Engineer: The site on this target, a phosphatase of the FCB group, mixes aromatic rings and prolines with charged side chains, so a binder has to cover greasy surface while accommodating the charges beside it.

The target sequence is: MDFTLWDAGGTWCDATNPPYYWSNGALLDQSNSEIELYPDVIPVLEELKRNNRKIAAASRTFEPTWAQDLLHLFDIDKYFDRKEIYPGSKIQHFSKIKKYFGIDYSDMVFFDDEHRNILEVGKLGVETVFVNDGLRKGQVFQYLK

The starting design, a 72-residue minibinder, is: MRYRVYVFRFPDGRYSLHIAIVEDPDGEFMADIVLFRQDPGEKRPKVVFSKTPAITAEEAAALRAFLERLQQ

A model of the two together, with the target as the first chain:
């Protein structure tokens, strides 16, 4: 989720200083660092829902409760059919997602900003897309038919 | 999933070692071990290494006891 859905002041959300709060249209931590949702995130999530696509979060953050707080504060928690948010290799997250939805890995697409995750999850047979500077419409909408 | 997280920041402020001990609902354990480096002028930290070995319950307990002591 960090550097895919939001930019947490140039770092990971688990290096921020919650609690988070809204001030003058900006979401801030206690050190006044801004956390910004990437501009295409909500349009992408809405279009996926409109096309009846399953949406899952797979995050290996070391601070799962802080990431969950950000999902609520950005009002995007409601788009996710399943959330796997805890430390560890994302192989474990995808095993749980596969079990929950009953969908083969080859029928999944994974968007992530970290090469280690792209490599590990790709080995499962999941199609992977490397994200630089946030999730974009063009990367996602090519999979909608 | 149950987990306990430990973060150790290096004195130069550029490196941090993150360790999580993770237990799945079936009682199996793993360690998530990541060394991060923040380079000058870079927005995003780099992963220097990342390892996620499966560990036994005895190993998880020993590691937890050691890491808890280091955070004292």
């Amino acid at each position: 989720m960090d550097f895919t859905l939001w930019d947490a002041g140039g770092t990971w959300c688990d290096a921020t200083n919650p609690p988070y709060y809204w001030s003058n249209g900006a979401l801030l931590d206690q050190s006044n660092s801004e956390i910004e949702l990437y501009p295409d995130v909500i349009p992408v999530l809405e279009e996926l829902k409109r096309n009846n696509r399953k949406i899952a979060a797979a995050s290996r953050t070391f601070e799962p409760t802080w990431a969950q707080d950000l999902l609520h504060l950005f009002d995007i928690d409601k788009y996710f059919d399943r959330k796997e948010i805890y430390p560890g290799s994302k192989i474990q997250h995808f095993s749980k997602i596969k079990k929950y939805f009953g969908i083969d890995y080859s029928d999944m697409v994974f968007f992530d900003d970290e090469h280690r995750n792209i490599l590990e999850v790709g080995k499962l047979g999941v199609e992977t897309v490397f994200v630089n500077d946030g999730l974009r419409k063009g990367q996602v909408f090519q999979y909608l038919k | 999933m149950r987990y306990r997280v430990y973060v150790f920041r290096f004195p130069d402020g550029r490196y941090s070692l993150h360790i999580a001990i993770v237990e799945d609902p079936d009682g199996e354990f793993m360690a998530d071990i990541v060394l991060f480096r923040q380079d000058p002028g870079e927005k995003r930290p780099k992963v220097v290494f990342s390892k996620t070995p499966a560990i036994t319950a005895e190993e998880a307990a020993a590691l937890r006891a050691f890491l808890e002591r280091l955070q004292q």

Analyst: Every structure, and every gain, loss or tie discussed here, is computed rather than measured.

Engineer: The binder's V34, on strand 3, rests against the target's F62. Does V34M weaken or strengthen the predicted grip?

Analyst: It weakens it greatly, and the starting design remains the current lead. No reliable binding pose emerges, so I can only infer that methionine is too long for the space beside F62.

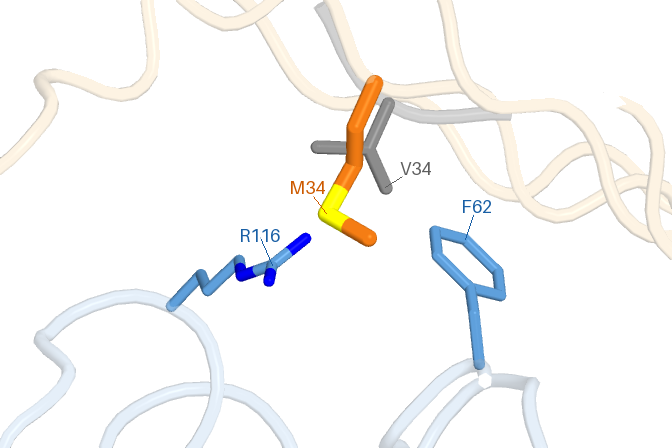
V34M is shown near target F62 and R116, with the old side chain gray, the new one orange and target residues blue. Throughout, dashed lines are the polar contacts of just the one model drawn; the discussion ignores those that don't recur across predictions.

Engineer: Binder D32, also on strand 3, forms a salt bridge with target R60, touches F62, P87 and G88, and hydrogen-bonds to the G88 backbone. Is D32W expected to enhance or reduce affinity?

Analyst: It is expected to reduce it sharply. The binder has no well-defined placement. Tryptophan is probably too bulky for a position so close to the target's backbone.

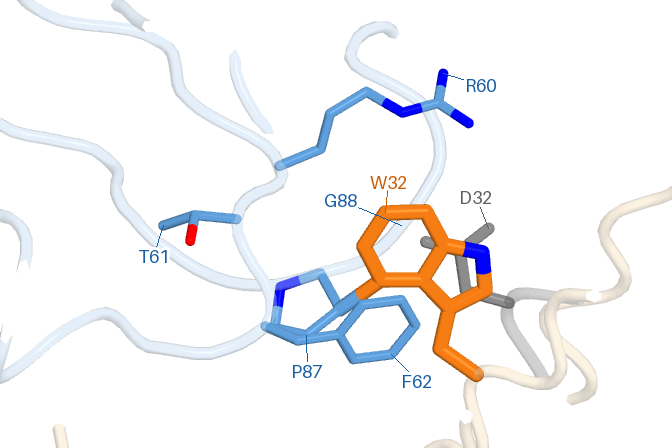
D32W is shown with target R60, T61, F62, P87 and G88.

Engineer: Back at the valine that meets target F62, does V34F disrupt association?

Analyst: Yes, predicted association is severely disrupted, with no convincing pose. Two aromatic rings can pack well together, but they need room. Both larger replacements for V34 fare badly, which suggests there is little to spare.

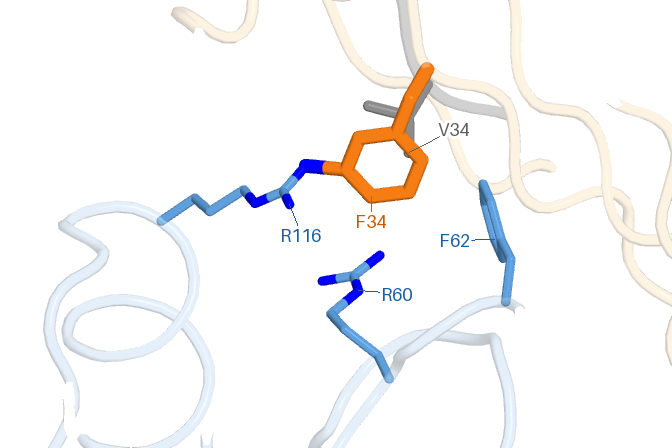
V34F is shown with target R60, F62 and R116.

Engineer: This variant combines P25D, at a binder loop residue that grazes target K96, with D32N, at the aspartate paired with target R60. Would you tag it better, worse or tie?

Analyst: Worse, in the prediction, and its pose is uncertain. Asparagine keeps aspartate's size but loses the charge, while removing proline may loosen the loop. Either substitution could be responsible.

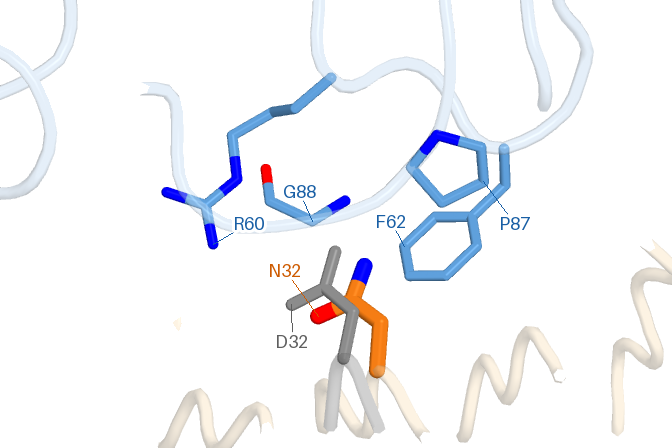
D32N is shown with target R60, F62, P87 and G88.

Engineer: Binder H18, on strand 2, touches target F62, and the binder's loop residue K43 touches target G10. If I drop H18W with K43L from the panel, do I miss a better binder?

Analyst: No, it is predicted to bind about the same, so neither substitution is carried forward. W18 keeps the F62 contact and reaches target D14, while L43 only brushes target F3, G10 and T11. Both positions may be tolerant, or a gain at one may offset a loss at the other.

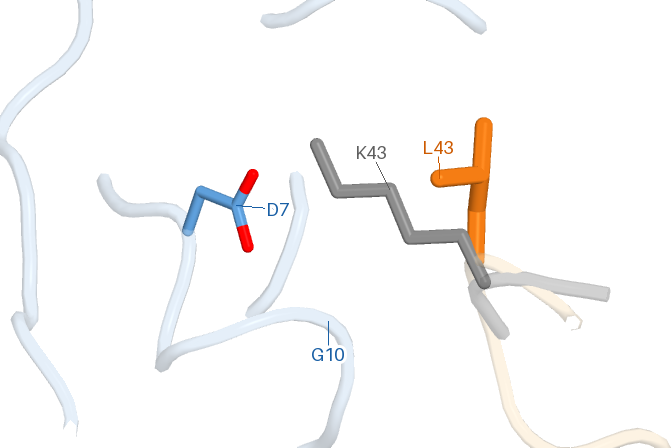
K43L is shown with target D7 and G10.

Engineer: Binder A20, on strand 2, sits against target F62 and P87. Does A20Y loosen or tighten the grip?

Analyst: It loosens the modelled grip drastically, leaving no dependable bound arrangement. Alanine's methyl group probably lets the sheet lie close to those two rings, whereas tyrosine would hold it away.

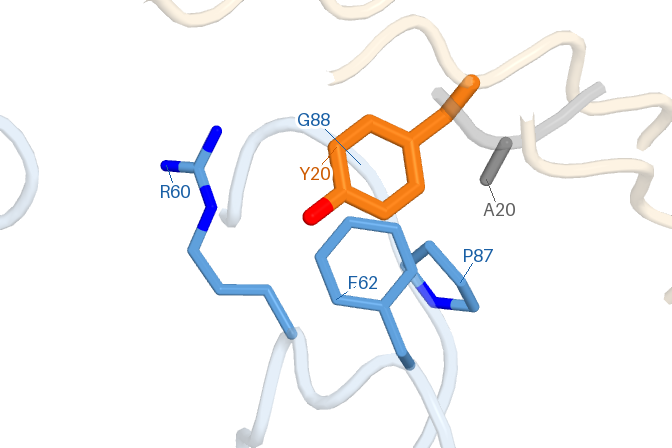
A20Y is shown with target R60, F62, P87 and G88.

Engineer: Binder Y3, on strand 1, contacts target P64, Y86 and P87, while binder F36, on strand 3, contacts target W12 and F62. Should Y3G with F36V raise or lower affinity?

Analyst: The pair is expected to lower it greatly, and the binder cannot be placed with confidence. Losing two rings likely removes much of the hydrophobic packing, and glycine can also destabilize a strand. Their separate costs are unknown.

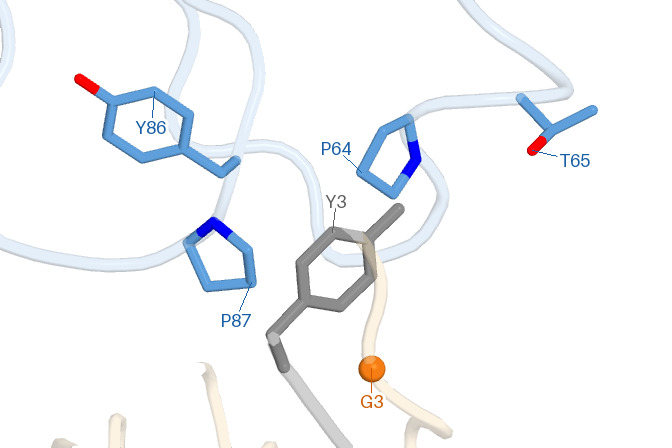
Y3G is shown with target P64, T65, Y86 and P87.

Engineer: Binder S50, on strand 4, hydrogen-bonds to target R60 and R116 and leans on the latter. Is association disrupted by S50D?

Analyst: No, predicted association is promoted, and this variant becomes the current lead. D50 forms salt bridges with both arginines and still rests against R116. That charge pairing plausibly outweighs having the target's acidic E120 nearby. Elsewhere, binder D24 gains a salt bridge with target K96, binder R44 meets target W12, and binder T52 hydrogen-bonds to the backbone of target S89, although binder Y3 loses touch with target Y86.

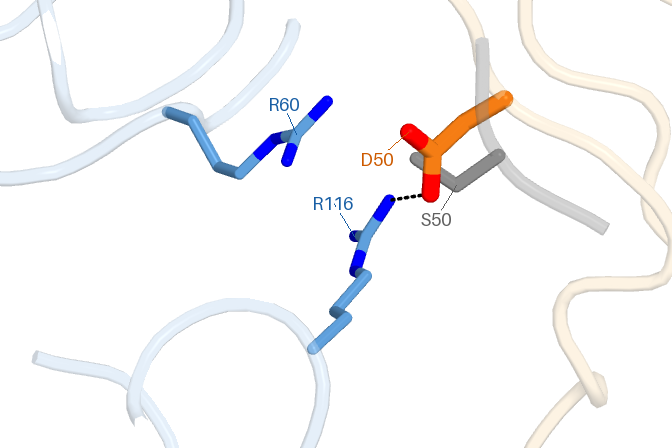
S50D is shown with target R60 and R116.

Engineer: With D50 in place, F36Y adds a hydroxyl to the binder ring that touches target W12 and F62. Better, worse or tie?

Analyst: Predicted to be worse than the current lead. Y36 keeps F62 but loses W12. The hydroxyl may be awkward in this nonpolar spot, shifting the ring away from one of its partners.

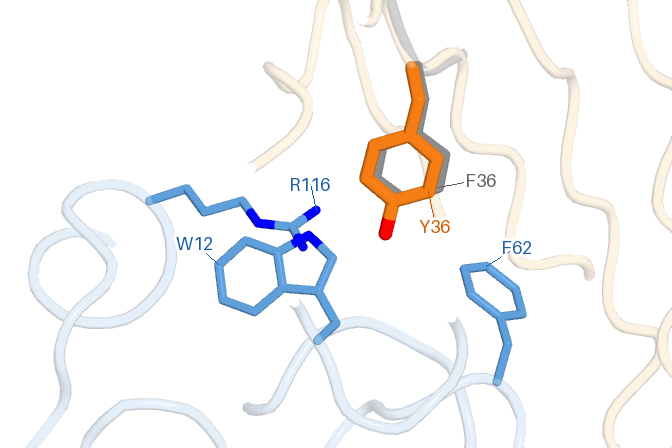
F36Y is shown with target W12, F62 and R116.

Engineer: A20F puts a nonpolar ring where the binder's alanine meets target F62 and P87. Would leaving it out mean missing a better binder?

Analyst: No, leave it out, because computed binding declines steeply. There is no trustworthy pose. Since phenylalanine and tyrosine both do poorly here, the likely problem is ring bulk, with or without a hydroxyl.

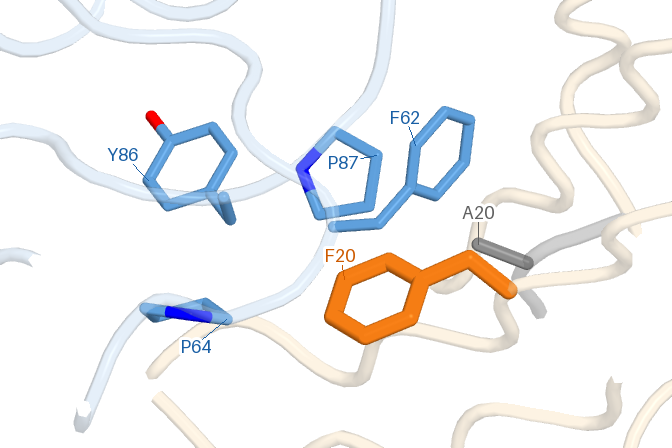
A20F is shown with target F62, P64, Y86 and P87.

Engineer: Binder V22, farther along strand 2, touches target P87. Does V22M weaken or strengthen the grip?

Analyst: Neither, the predicted grip is essentially unchanged, and valine stays. M22 still touches P87. Binder Y3 regains target Y86, while binder T52 loses its contact with target G88. This position seems to have room for a longer side chain without benefiting from it.

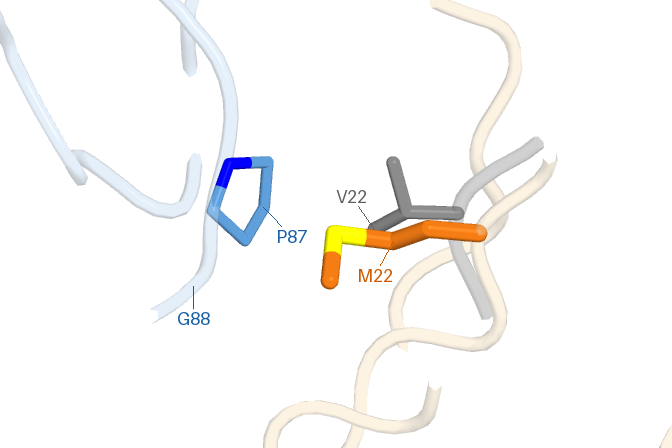
V22M is shown with target P87 and G88.

Engineer: Now take R2N with D32A. Binder R2, on strand 1, has no consistent target contact. Binder D32 has its salt bridge to target R60, its hydrogen bond to G88, and its packing against F62, P87 and G88. Is the pair affinity-enhancing or affinity-reducing?

Analyst: It is expected to be strongly enhancing, and both substitutions join D50 in the current lead. N2 makes no lasting contact either, A32 touches only target P87, and binder V22 loses P87, so the contacts alone don't explain the gain. Burying a carboxylate costs it favorable interactions with water, and with D50 already pairing with R60, a second acid may not repay that cost. Alanine would avoid both the polarity of asparagine and the bulk of tryptophan. However, those variants lack D50, and nothing here separates D32A from R2N.

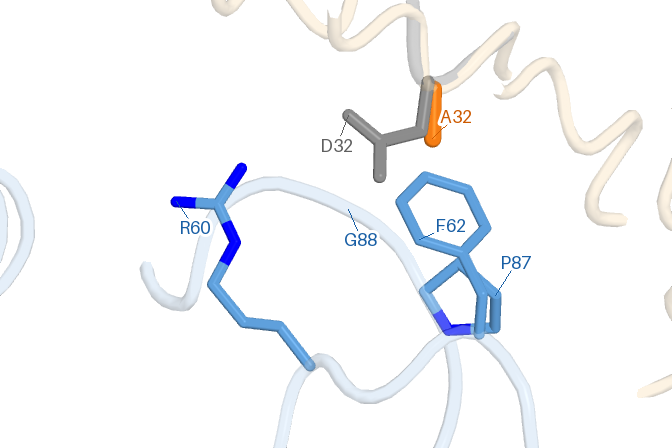
D32A is shown with target R60, F62, P87 and G88.

Engineer: M1, in the loop at the binder's amino terminus, lies against target Y86. Does M1E disrupt association?

Analyst: Yes, modelled association is weakened, so methionine stays. E1 still touches Y86, and binder V22 regains target P87, but the new carboxylate sits close to target E84. Repulsion between the two acids is a likely cause.

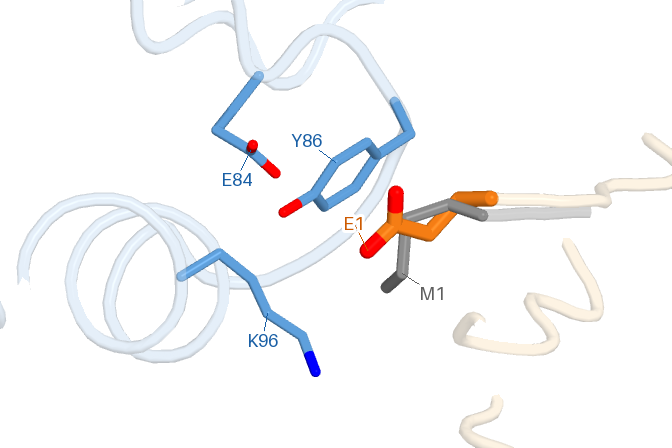
M1E is shown with target E84, Y86 and K96.

Engineer: A20V changes the binder alanine against target F62 and P87, and D50E changes the aspartate bridging target R60 and R116. Which tag does the combination get: better, worse or tie?

Analyst: Worse by a large predicted margin, with no clear binding pose. Branched valine may crowd position 20, as the rings appear to, and glutamate's extra methylene may carry the charge out of line with the arginines. Neither can be blamed alone.

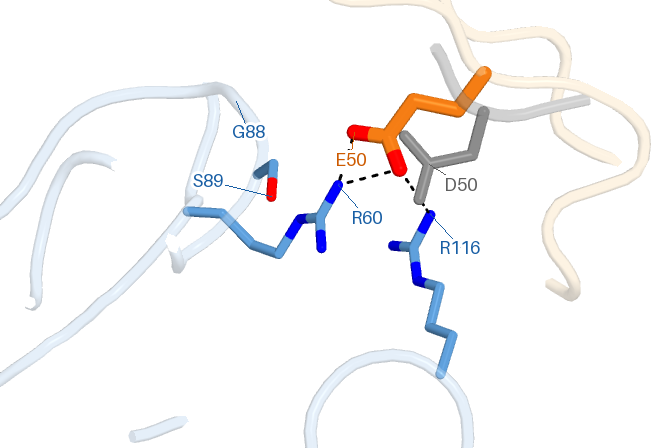
D50E is shown with target R60, G88, S89 and R116.

Engineer: In the current lead, binder H18 touches target F62. Binder K43 lies against target G10, hydrogen-bonds to the G9 backbone, and uses its own backbone to bond with T11. Would dropping H18T with K43R cost me a better binder?

Analyst: No, predicted binding is about the same, and the current lead stands. T18 and R43 preserve all those contacts. Arginine, like lysine, is a long hydrogen-bond donor, and a bond made by the binder's backbone needs no particular side chain. Together with the other tie at these positions, this suggests both are tolerant.

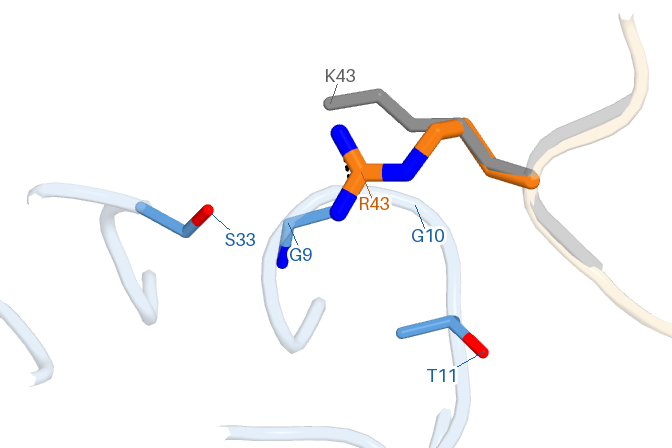
K43R is shown with target G9, G10, T11 and S33.

Engineer: Binder F36 spans target W12 and F62, and binder V47, on strand 4, rests on target R116. Does F36W with V47N weaken or strengthen the grip?

Analyst: It weakens the predicted grip greatly. W36 touches target W12 and D14 but loses F62, while N47 contacts W12 instead of R116. Like tyrosine, tryptophan keeps only one of phenylalanine's aromatic partners. That may matter, though so may the loss of valine's nonpolar contact with the arginine.

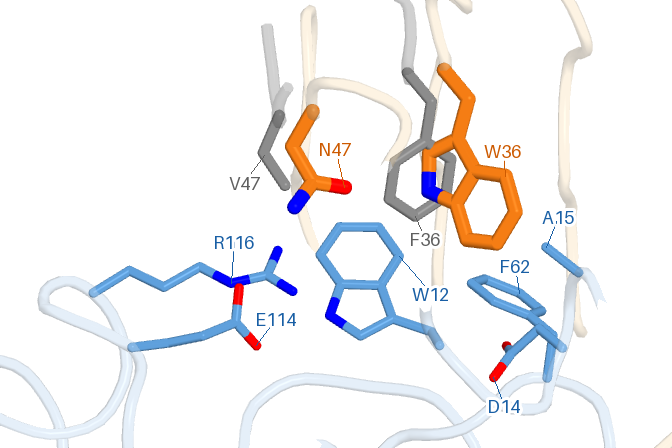
F36W and V47N are shown with target W12, D14, A15, F62, E114 and R116.

Engineer: Which design is best overall?

Analyst: The one carrying R2N, D32A and S50D. It is predicted to bind far better than the start, and its interface is modelled with confidence.

Its sequence is: MNYRVYVFRFPDGRYSLHIAIVEDPDGEFMAAIVLFRQDPGEKRPKVVFDKTPAITAEEAAALRAFLERLQQ

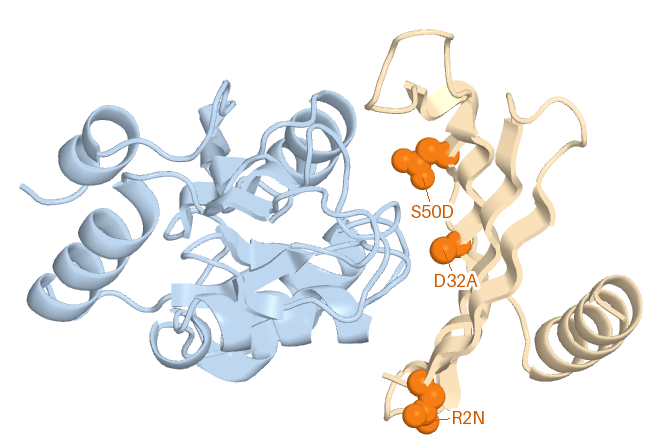
The final complex is shown with the target pale blue, the binder pale orange and the side chains that differ from the start as orange spheres.

Engineer: What does this target want from a binder?

Analyst: The predictions favor a close-fitting, largely nonpolar sheet over target F62 and P87, with small side chains at binder positions 20, 32 and 34: alanine, alanine and valine in the best design. Around that center, they favor keeping binder F36 across target W12 and F62, and probably binder Y3 against target P64, Y86 and P87 and binder V47 against target R116, though those last two change only in paired variants. The clearest gain from a single substitution is aspartate at binder position 50, which pairs with target R60 and R116.

Binder positions 18, 22 and 43 appear to allow some variety. The predictions argue against bulky residues at 20, 32 or 34, a ring at 36 that gives up either aromatic partner, and an acid at position 1 beside the target's E84.